Binder changes at a site on the phage tail tube protein

A glutamate on a loop of the target, the phage tail tube protein (TTP), stands out at a site made largely of alanine, threonine and leucine. The binder is a helical miniprotein of 64 residues. All structures and outcomes here are a structural model's predictions, plausible but never checked by measurement.

Target sequence: MGSSTAAGSTIAFSAAAPATFDAAGYGALTFTEVGGVESIGTLGASTGKVDFQPLKGPREKHKGSTDYGSLQPSIALDDADAGQTLMKTAAEPDNNALYSTRVIYPSGAKRFFQSRVFGWPEDVGGADSILMAKPTVEINTKIVKVAAT

Starting binder: SADVEKDFEMAKAQHPKIAGRILMIFQKQFEGSGQPVPEELLKLMEEYFKKNPKEKEEAEKALQ

Here is the predicted structure of the unmutated complex.
């Protein structure tokens, strides 16, 4: 199969931690899907670079710490949506807890991780624009990948 | 929604201060899906908030 679009992708949250941080543990959780999602964002870890310039020889470039990345989903506000309600709860300034997060691609492939939600900024545009929220979802663990069936 | 009690206990263990809100979010999820709210969830909520009446008030305010 060739490429596909992101249409049909979903993002969901759970307040429960999995018993094991793998496909089986995350698969046993019940997730609350977030409605109104226009876009999810870019998944993927990156590794920092640490330069060392010795007195003799060329500059050495070493791998530093891993950054598991972040998402900034674009979400059309819906106060009745349980997933958005859970994200707002996670986003409260005093809430430093981790939440289980699931992203499903249109193929059925899944991505699981622990995250913290940083804020619920509401974007009030012009008269003809839909009210949107653009929370930041910081990924705090390795992303567990589950293939499509 | 097979195991609401298990999901709640796992969530409460992780987030003890907002357990009441989590129960209300579960209820909101079922209501939004167009499915009836399971009787086991309603019973769980009644029992939890009977033991924790202050938390019920706090959760209602938080979700307004």
């Amino acid at each position: 199969m060739g490429s596909s679009t992101a249409a049909g992708s979903t993002i969901a949250f759970s307040a429960a931690a999995p018993a094991t941080f793998d496909a089986a543990g995350y698969g046993a959780l019940t997730f609350t899907e977030v409605g109104g999602v226009e876009s999810i964002g870019t998944l993927g870890a990156s590794t920092g670079k640490v330069d060392f310039q010795p007195l003799k020889g060329p500059r050495e470039k070493h791998k530093g710490s891993t950054d598991y990345g972040s998402l900034q989903p674009s979400i059309a506000l819906d106060d009745a949506d349980a997933g958005q309600t859970l994200m707002k709860t996670a986003a409260e300034p005093d809430n430093n807890a981790l939440y289980s997060t699931r992203v499903i691609y249109p193929s059925g492939a899944k991505r699981f991780f622990q995250s913290r939600v940083f804020g619920w900024p509401e974007d009030v545009g012009g008269a003809d624009s839909i009210l949107m929220a653009k929370p930041t979802v910081e990924i705090n663990t390795k992303i567990v990948k589950v293939a499509a069936t | 929604s097979a195991d609401v009690e298990k999901d709640f206990e796992m969530a409460k263990a992780q987030h003890p201060k907002i357990a009441g809100r989590i129960l209300m979010i579960f209820q909101k999820q079922f209501e939004g899906s167009g499915q009836p709210v399971p009787e086991e969830l309603l019973k769980l909520m009644e029992e939890y908030f009977k033991k924790n009446p202050k938390e019920k008030e706090e959760a209602e305010k938080a979700l307004q």

Each variant is compared with the parent, the best design up to that point. All changes are in the binder.

Variant 1. Q14M replaces a first-helix glutamine that grazes target Ala15, Ala17 and Leu98, and L63Y replaces a fourth-helix leucine resting on target Thr85. Bearing these substitutions, the binder is predicted to bind less strongly. It has no reliable placement on the target, and either change could be responsible.

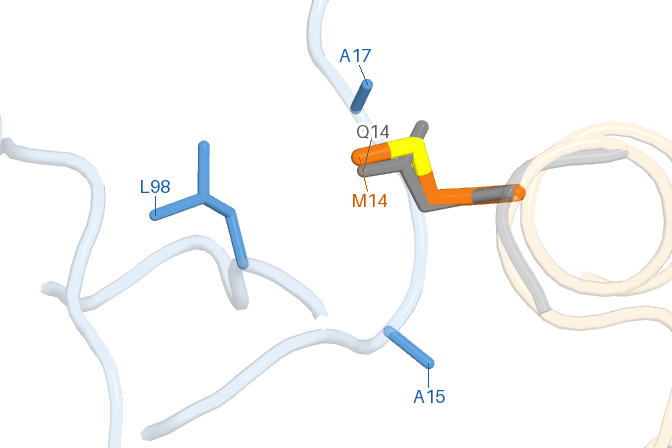
Q14M near target Ala15, Ala17 and Leu98, with the old side chain gray, the new one orange and target residues blue. Each close-up shows one of several predicted models, with close polar atoms joined by dashes; a bond that most other predictions lack is treated as absent in the text.

Variant 2. H15W and I18N alter the loop after the binder's first helix. His15 hydrogen-bonds to the backbone of target Ala15 and Leu98 and lies against Ala15, Ala97 and Tyr99, while Ile18 brushes target Thr89, Asn95 and Tyr99. Predicted binding falls sharply, and the pose becomes uncertain. Tryptophan may be too bulky to reach those backbone groups, or asparagine too polar for its place.

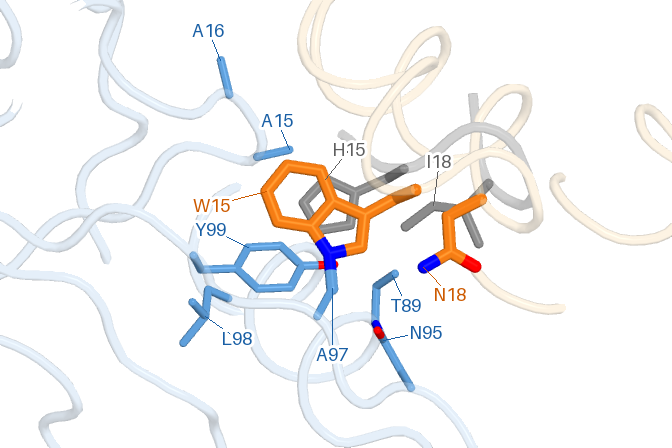
H15W and I18N with target Ala15, Thr89, Asn95, Ala97, Leu98 and Tyr99.

Variant 3. I18L revisits that lightly touching isoleucine. Q29T shortens a second-helix glutamine that hydrogen-bonds to target Thr32 and the Phe31 backbone and packs against Thr32 and Ala82. The pair leaves the modelled hold on the target tighter, and this variant becomes the parent. Leu18 keeps the same faint contacts, and Thr29 keeps only its bond and packing with target Thr32. Binder Gln14 gains a bond to the target Leu98 backbone, but binder Met10, Ile25 and Lys28 each give up a contact. The contacts do not explain the gain, and neither change can claim it alone.

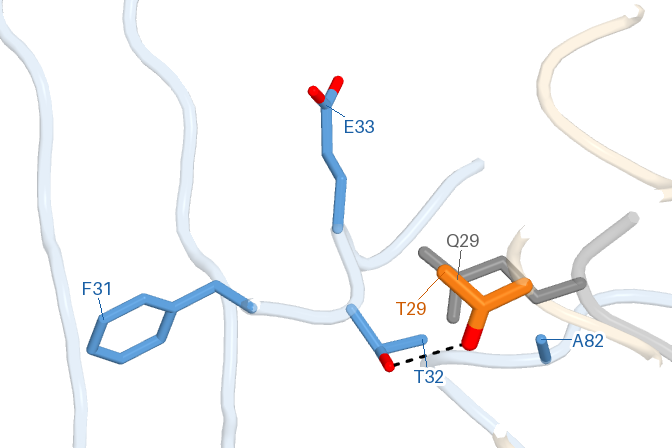
Q29T beside target Phe31, Thr32, Glu33 and Ala82.

Variant 4. M10V shortens a first-helix methionine lying on target Ala16, and I25S replaces a second-helix isoleucine covering target Thr85 and Leu86. So changed, the binder is expected to bind far less strongly, and it finds no dependable pose. Both changes remove nonpolar bulk, which probably leaves the target's methyl-rich surface poorly covered.

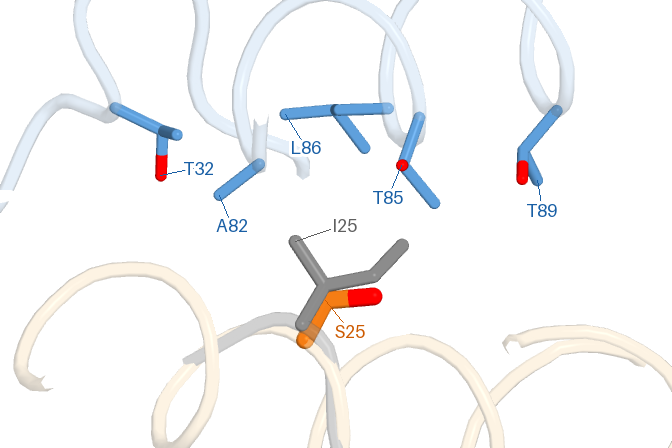
I25S laid onto the parent's pose, with target Thr32, Ala82, Thr85, Leu86 and Thr89.

Variant 5. K28Q removes the charge from a second-helix lysine that leans on target Ala82. Computed binding stays about where it was, and the parent is kept. The glutamine only skims target Ala82 and Thr85, suggesting that the lysine's charge and packing add little.

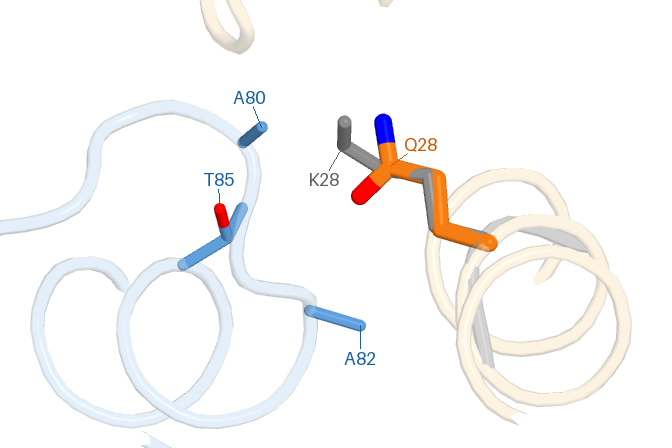
K28Q near target Ala80, Ala82 and Thr85.

Variant 6. R21Q replaces the second-helix arginine that packs on target Thr89 and forms a salt bridge with Glu92, the site's loop glutamate. The change leaves the predicted hold far looser, with no trustworthy pose. Glutamine is shorter and neutral, so the likely cause is the loss of a side chain that can both lie along Thr89 and pair with Glu92.

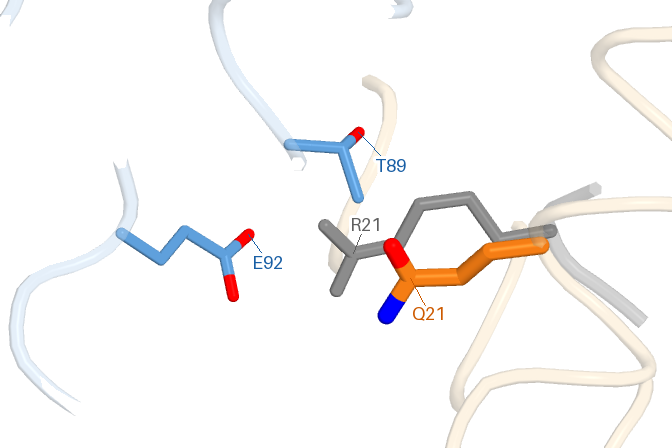
R21Q with target Thr89 and Glu92.

Variant 7. M10R and A11H alter neighbors in the first helix, where Met10 rests on target Ala16 and Ala11 on target Ala15 and Ala16. With both substitutions, the binder is predicted to bind much less strongly and cannot be placed reliably. An alanine contact implies a close approach that a histidine ring may obstruct, while the arginine brings charge to a nonpolar patch. Either could account for the loss.

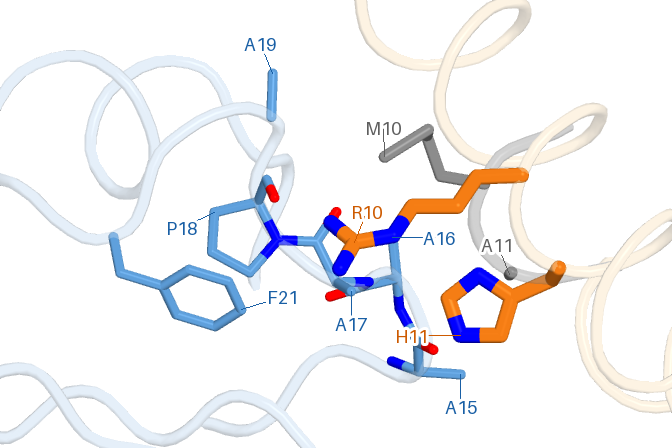
M10R and A11H laid onto the parent's pose, with target Ala15 through Ala19 and Phe21.

Variant 8. R21E reverses the charge of the arginine that meets target Thr89 and Glu92, and F30Y adds a hydroxyl to a second-helix phenylalanine just touching target Thr30. Modelled binding drops steeply, and no credible pose remains. Repulsion between the new glutamate and target Glu92 is a likely contributor, though the tyrosine's share is unknown.

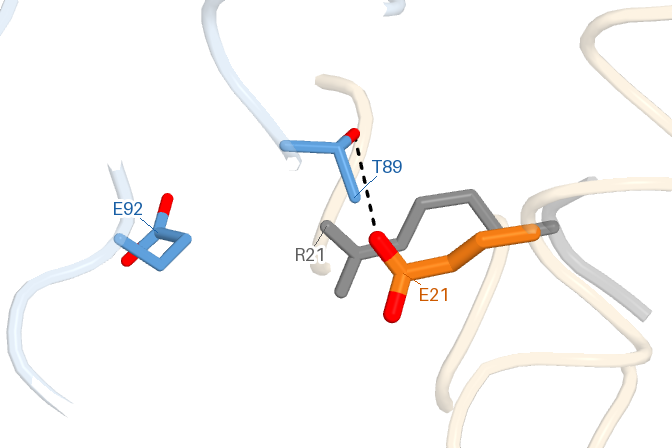
R21E with target Thr89 and Glu92.

Variant 9. T29N replaces the binder threonine that hydrogen-bonds to and packs against target Thr32. This leaves the computed hold much as it was, and the parent stands. Asn29 lacks the bond but packs on target Thr32 and Ala82, while binder Lys28 gains packing on target Ala80 and a bond to the Asp79 backbone. These gains may offset the loss.

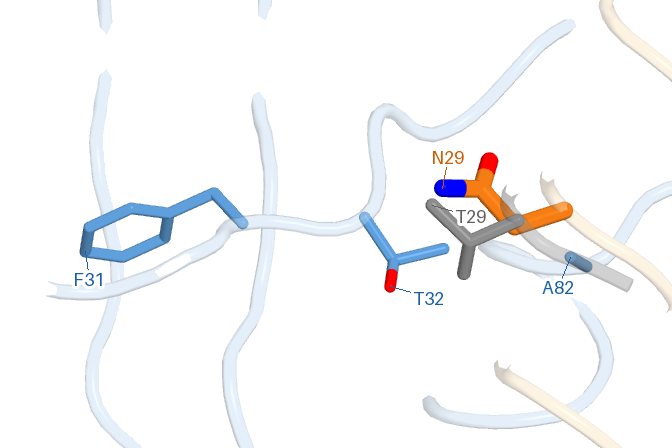
T29N beside target Phe31, Thr32 and Ala82.

Variant 10. H15K replaces the loop histidine, which in this parent bonds to the backbone of target Ala15 and packs on Ala15 and Tyr99. Bearing lysine, the binder is predicted to bind far more strongly, and this variant becomes the parent. Lys15 bonds to the backbone of both target Ala15 and Leu98 and lies along Ala15, Ala97 and Tyr99. Binder Asp7 and Met10 gain packing on target Ala16 and Ala17 respectively, while Asp7 and Gln14 each lose a hydrogen bond. A flexible chain ending in a charged donor plausibly suits backbone carbonyls better than a rigid ring does. The starting histidine had the same partners, however, so the contacts alone do not explain the size of the gain.

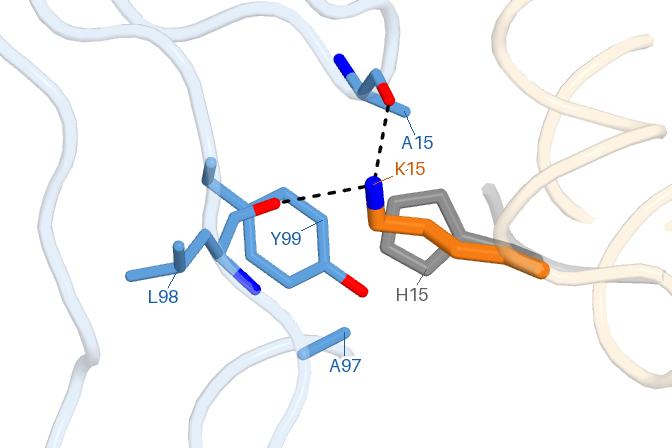
H15K among target Ala15, Ala97, Leu98 and Tyr99.

Variant 11. Q14V replaces a first-helix glutamine that now has no consistent contact with the target. Expected binding goes down markedly. Val14 just reaches target Ala15, binder Met10 adds packing on target Pro18 and Ala19, and binder Asp7 gains a bond to target Thr30. These contacts do not explain the loss. Valine is a poor helix former and may disturb the approach to the Lys15 loop.

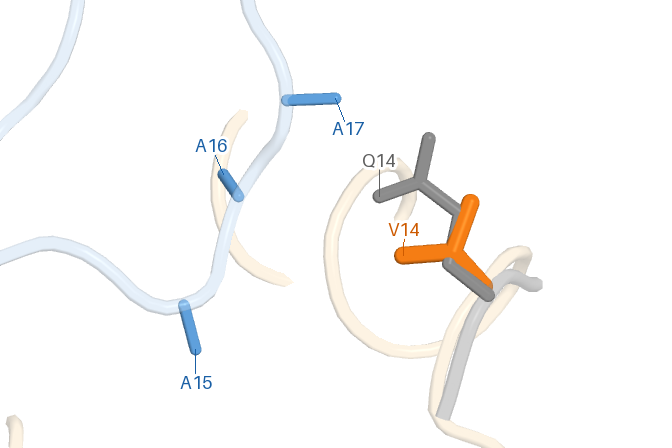
Q14V near target Ala15, Ala16 and Ala17.

Variant 12. D7R replaces a first-helix aspartate that packs on target Ala16 and Leu29 and hydrogen-bonds to the Thr30 backbone. It leaves the modelled hold much looser and the pose unresolved. A short carboxylate can accept a bond from a backbone amide, which arginine's side chain cannot, and the longer residue may also fit poorly.

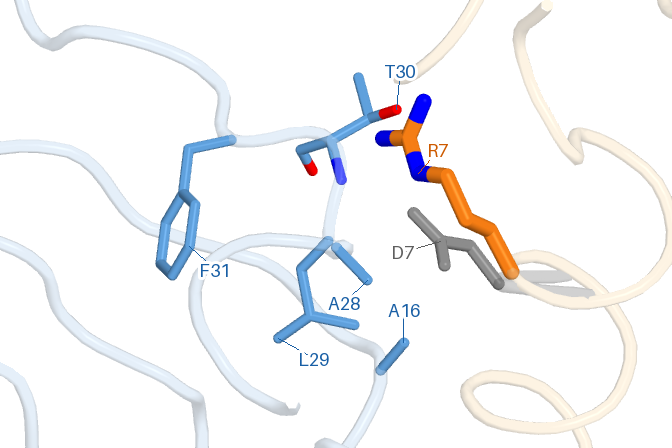
D7R laid onto the parent's pose, with target Ala16 and Ala28 through Phe31.

Variant 13. D7K replaces the same aspartate, with its bond to target Thr30, and R21Q removes the arginine paired with target Glu92. Carrying both, the binder is predicted to bind far less strongly and has no dependable pose. R21Q alone had a large effect on an earlier parent, so this says little about Lys7 itself.

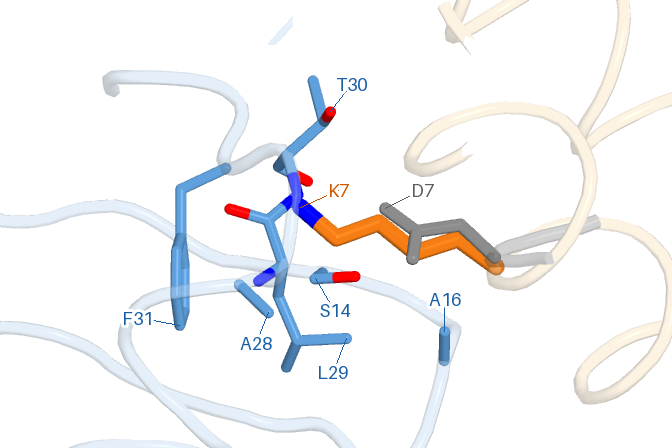
D7K laid onto the parent's pose, with target Ser14, Ala16 and Ala28 through Phe31.

Variant 14. D7I makes the aspartate beside target Ala16, Leu29 and Thr30 nonpolar, and F26V shrinks a second-helix phenylalanine that grazes target Thr30. Computed binding falls a long way, and the binder shifts on the target. Ile7 retains only the Ala16 contact, and Val26 makes no steady one. Binder Ala11 leaves target Ala15 and Ala16, and Met10 leaves target Ala17. New contacts from binder Asp3, Gln14 and Lys15 evidently do not compensate. The lost backbone bond may have held the first helix in register, though the smaller residue at 26 could also cause the shift.

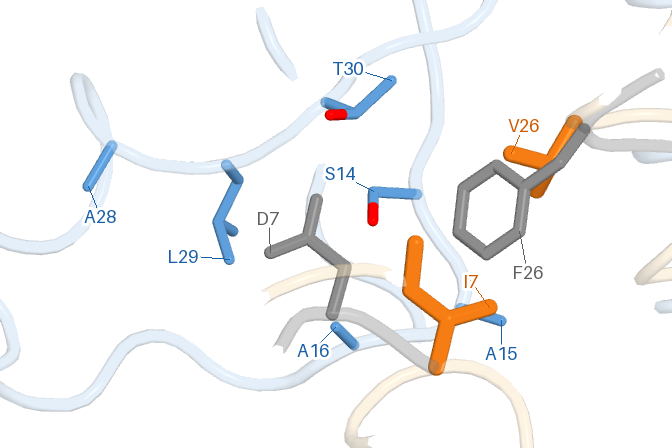
D7I and F26V with target Ser14 through Ala16 and Ala28 through Thr30.

Variant 15. D3N neutralizes an aspartate near the binder's N-terminus that brushes target Ala28. The predicted hold remains about as it was, and the parent is retained. Asn3 lightly touches target Ala28 and Thr30, so charge seems to matter little at this edge.

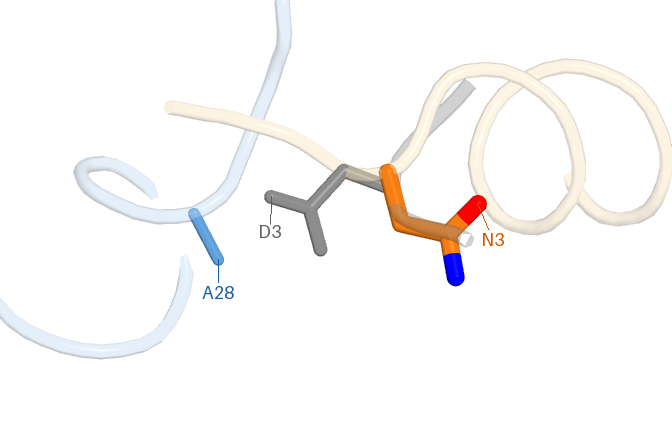
D3N near target Ala28.

Variant 16. R21H puts a ring in place of the arginine paired with target Glu92. With histidine, the binder is expected to bind much less strongly, and its placement is uncertain. Histidine is shorter and mostly uncharged at neutral pH, so it probably cannot sustain the salt bridge.

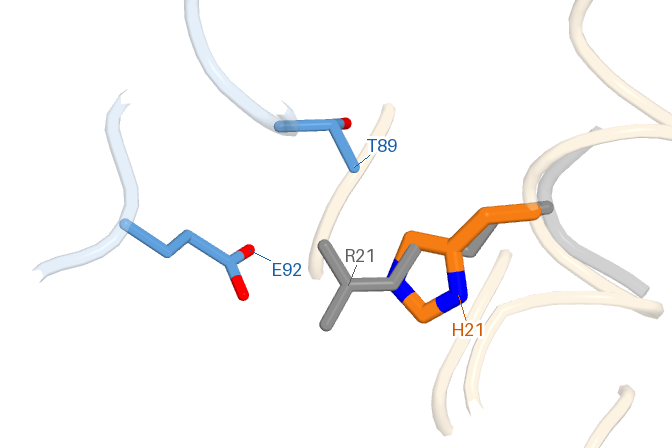
R21H with target Thr89 and Glu92.

Variant 17. A11L enlarges the alanine lying against target Ala15 and Ala16, and R21K swaps Glu92's arginine partner for another positive residue. Modelled binding declines sharply, without a reliable pose. Leucine may crowd a close contact, or lysine may lack arginine's reach and paired hydrogen bonds. This variant cannot separate the two.

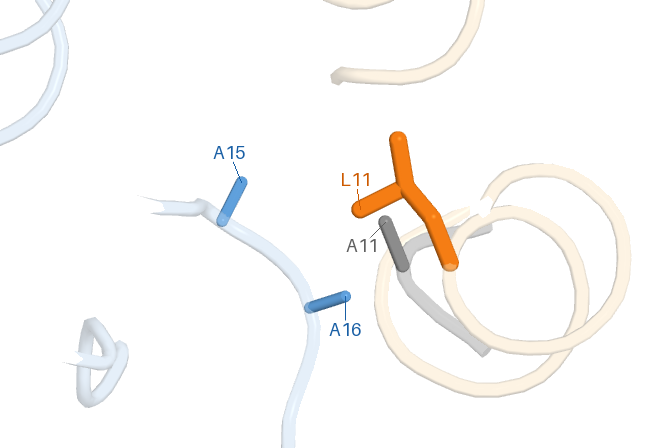
A11L against target Ala15 and Ala16.

Variant 18. L63F replaces the fourth-helix leucine that rests on target Thr85. It leaves the computed hold tighter, and this variant becomes the parent. Phe63 covers target Ala82 as well as Thr85. Binder Arg21 gains a hydrogen bond to target Thr89, and Ile25 and Phe26 gain packing on target Thr32 and Thr30 respectively, while Lys28 leaves target Ala82. The broad ring probably suits the small side chains of this target helix and helps seat the binder's second helix. The earlier tyrosine here came with Q14M, so its hydroxyl cannot be singled out for that loss.

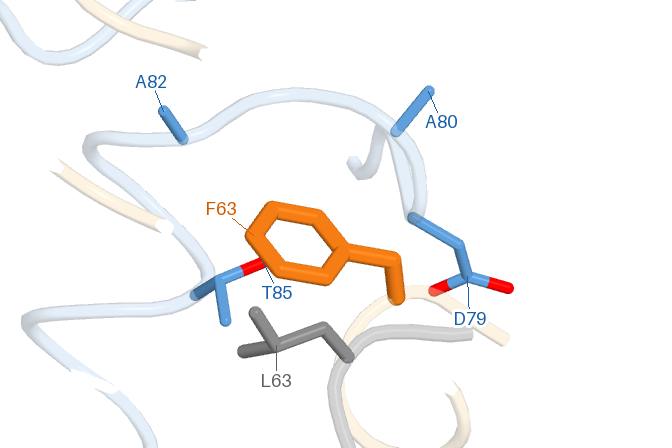
L63F with target Asp79, Ala80, Ala82 and Thr85, the old binder laid onto the new pose.

Variant 19. Q14A trims a glutamine that skims target Ala15 and Ala17, and I22A trims a second-helix isoleucine packed on target Ala15. Bearing both, the binder is predicted to bind less strongly. Neither alanine keeps a steady contact. Binder Ala11 loses target Ala16, and Lys15 loses its bond to the target Ala15 backbone and its packing on Ala97, although Asp7 gains a bond to target Thr30. One or both of the larger side chains probably support the arrangement around target Ala15.

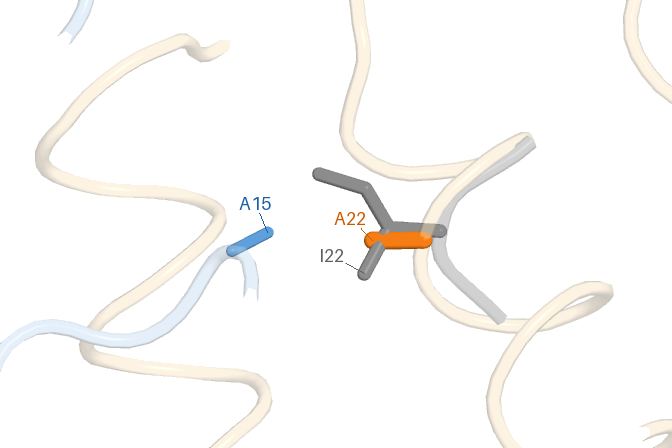
I22A near target Ala15.

The best design overall is variant 18, which carries H15K, I18L, Q29T and L63F. It is predicted to bind far more strongly than the starting binder, with a confidently modelled interface.

Final binder: SADVEKDFEMAKAQKPKLAGRILMIFQKTFEGSGQPVPEELLKLMEEYFKKNPKEKEEAEKAFQ

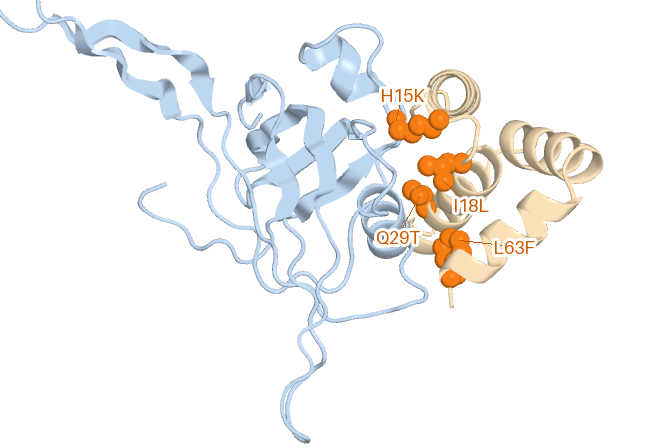
The final complex, with the target pale blue, the binder pale orange and the side chains that differ from the start as orange spheres.

The predictions favor a binder with well-placed polar anchors around a close nonpolar fit. The clearest anchors, each tested by single changes, are binder Arg21 reaching target Glu92 and Thr89, Lys15 bonding to the backbone of target Ala15 and Leu98, and Asp7 at the target Thr30 backbone.

Between them, the predictions favor nonpolar cover. Binder Phe63 lies over target Ala82 and Thr85. With less certainty, because they were changed only in pairs, Met10, a small Ala11 and Ile22 suit target Ala15 through Ala17, Ile25 suits Thr85 and Leu86, Leu18 suits Thr89, and Phe26 and Phe30 suit Thr30. Binder position 29, beside target Thr32, accepts threonine or asparagine, and positions 3 and 28 tolerate a neutral amide.

The changes to avoid, on these predictions, are replacing binder Arg21, putting arginine at 7, and putting valine at 14, even though Gln14 hardly touches the target. The paired variants also caution against other replacements of Asp7, added bulk at 11, tryptophan at 15, and trimming the nonpolar side chains at 10, 22, 25 and 26.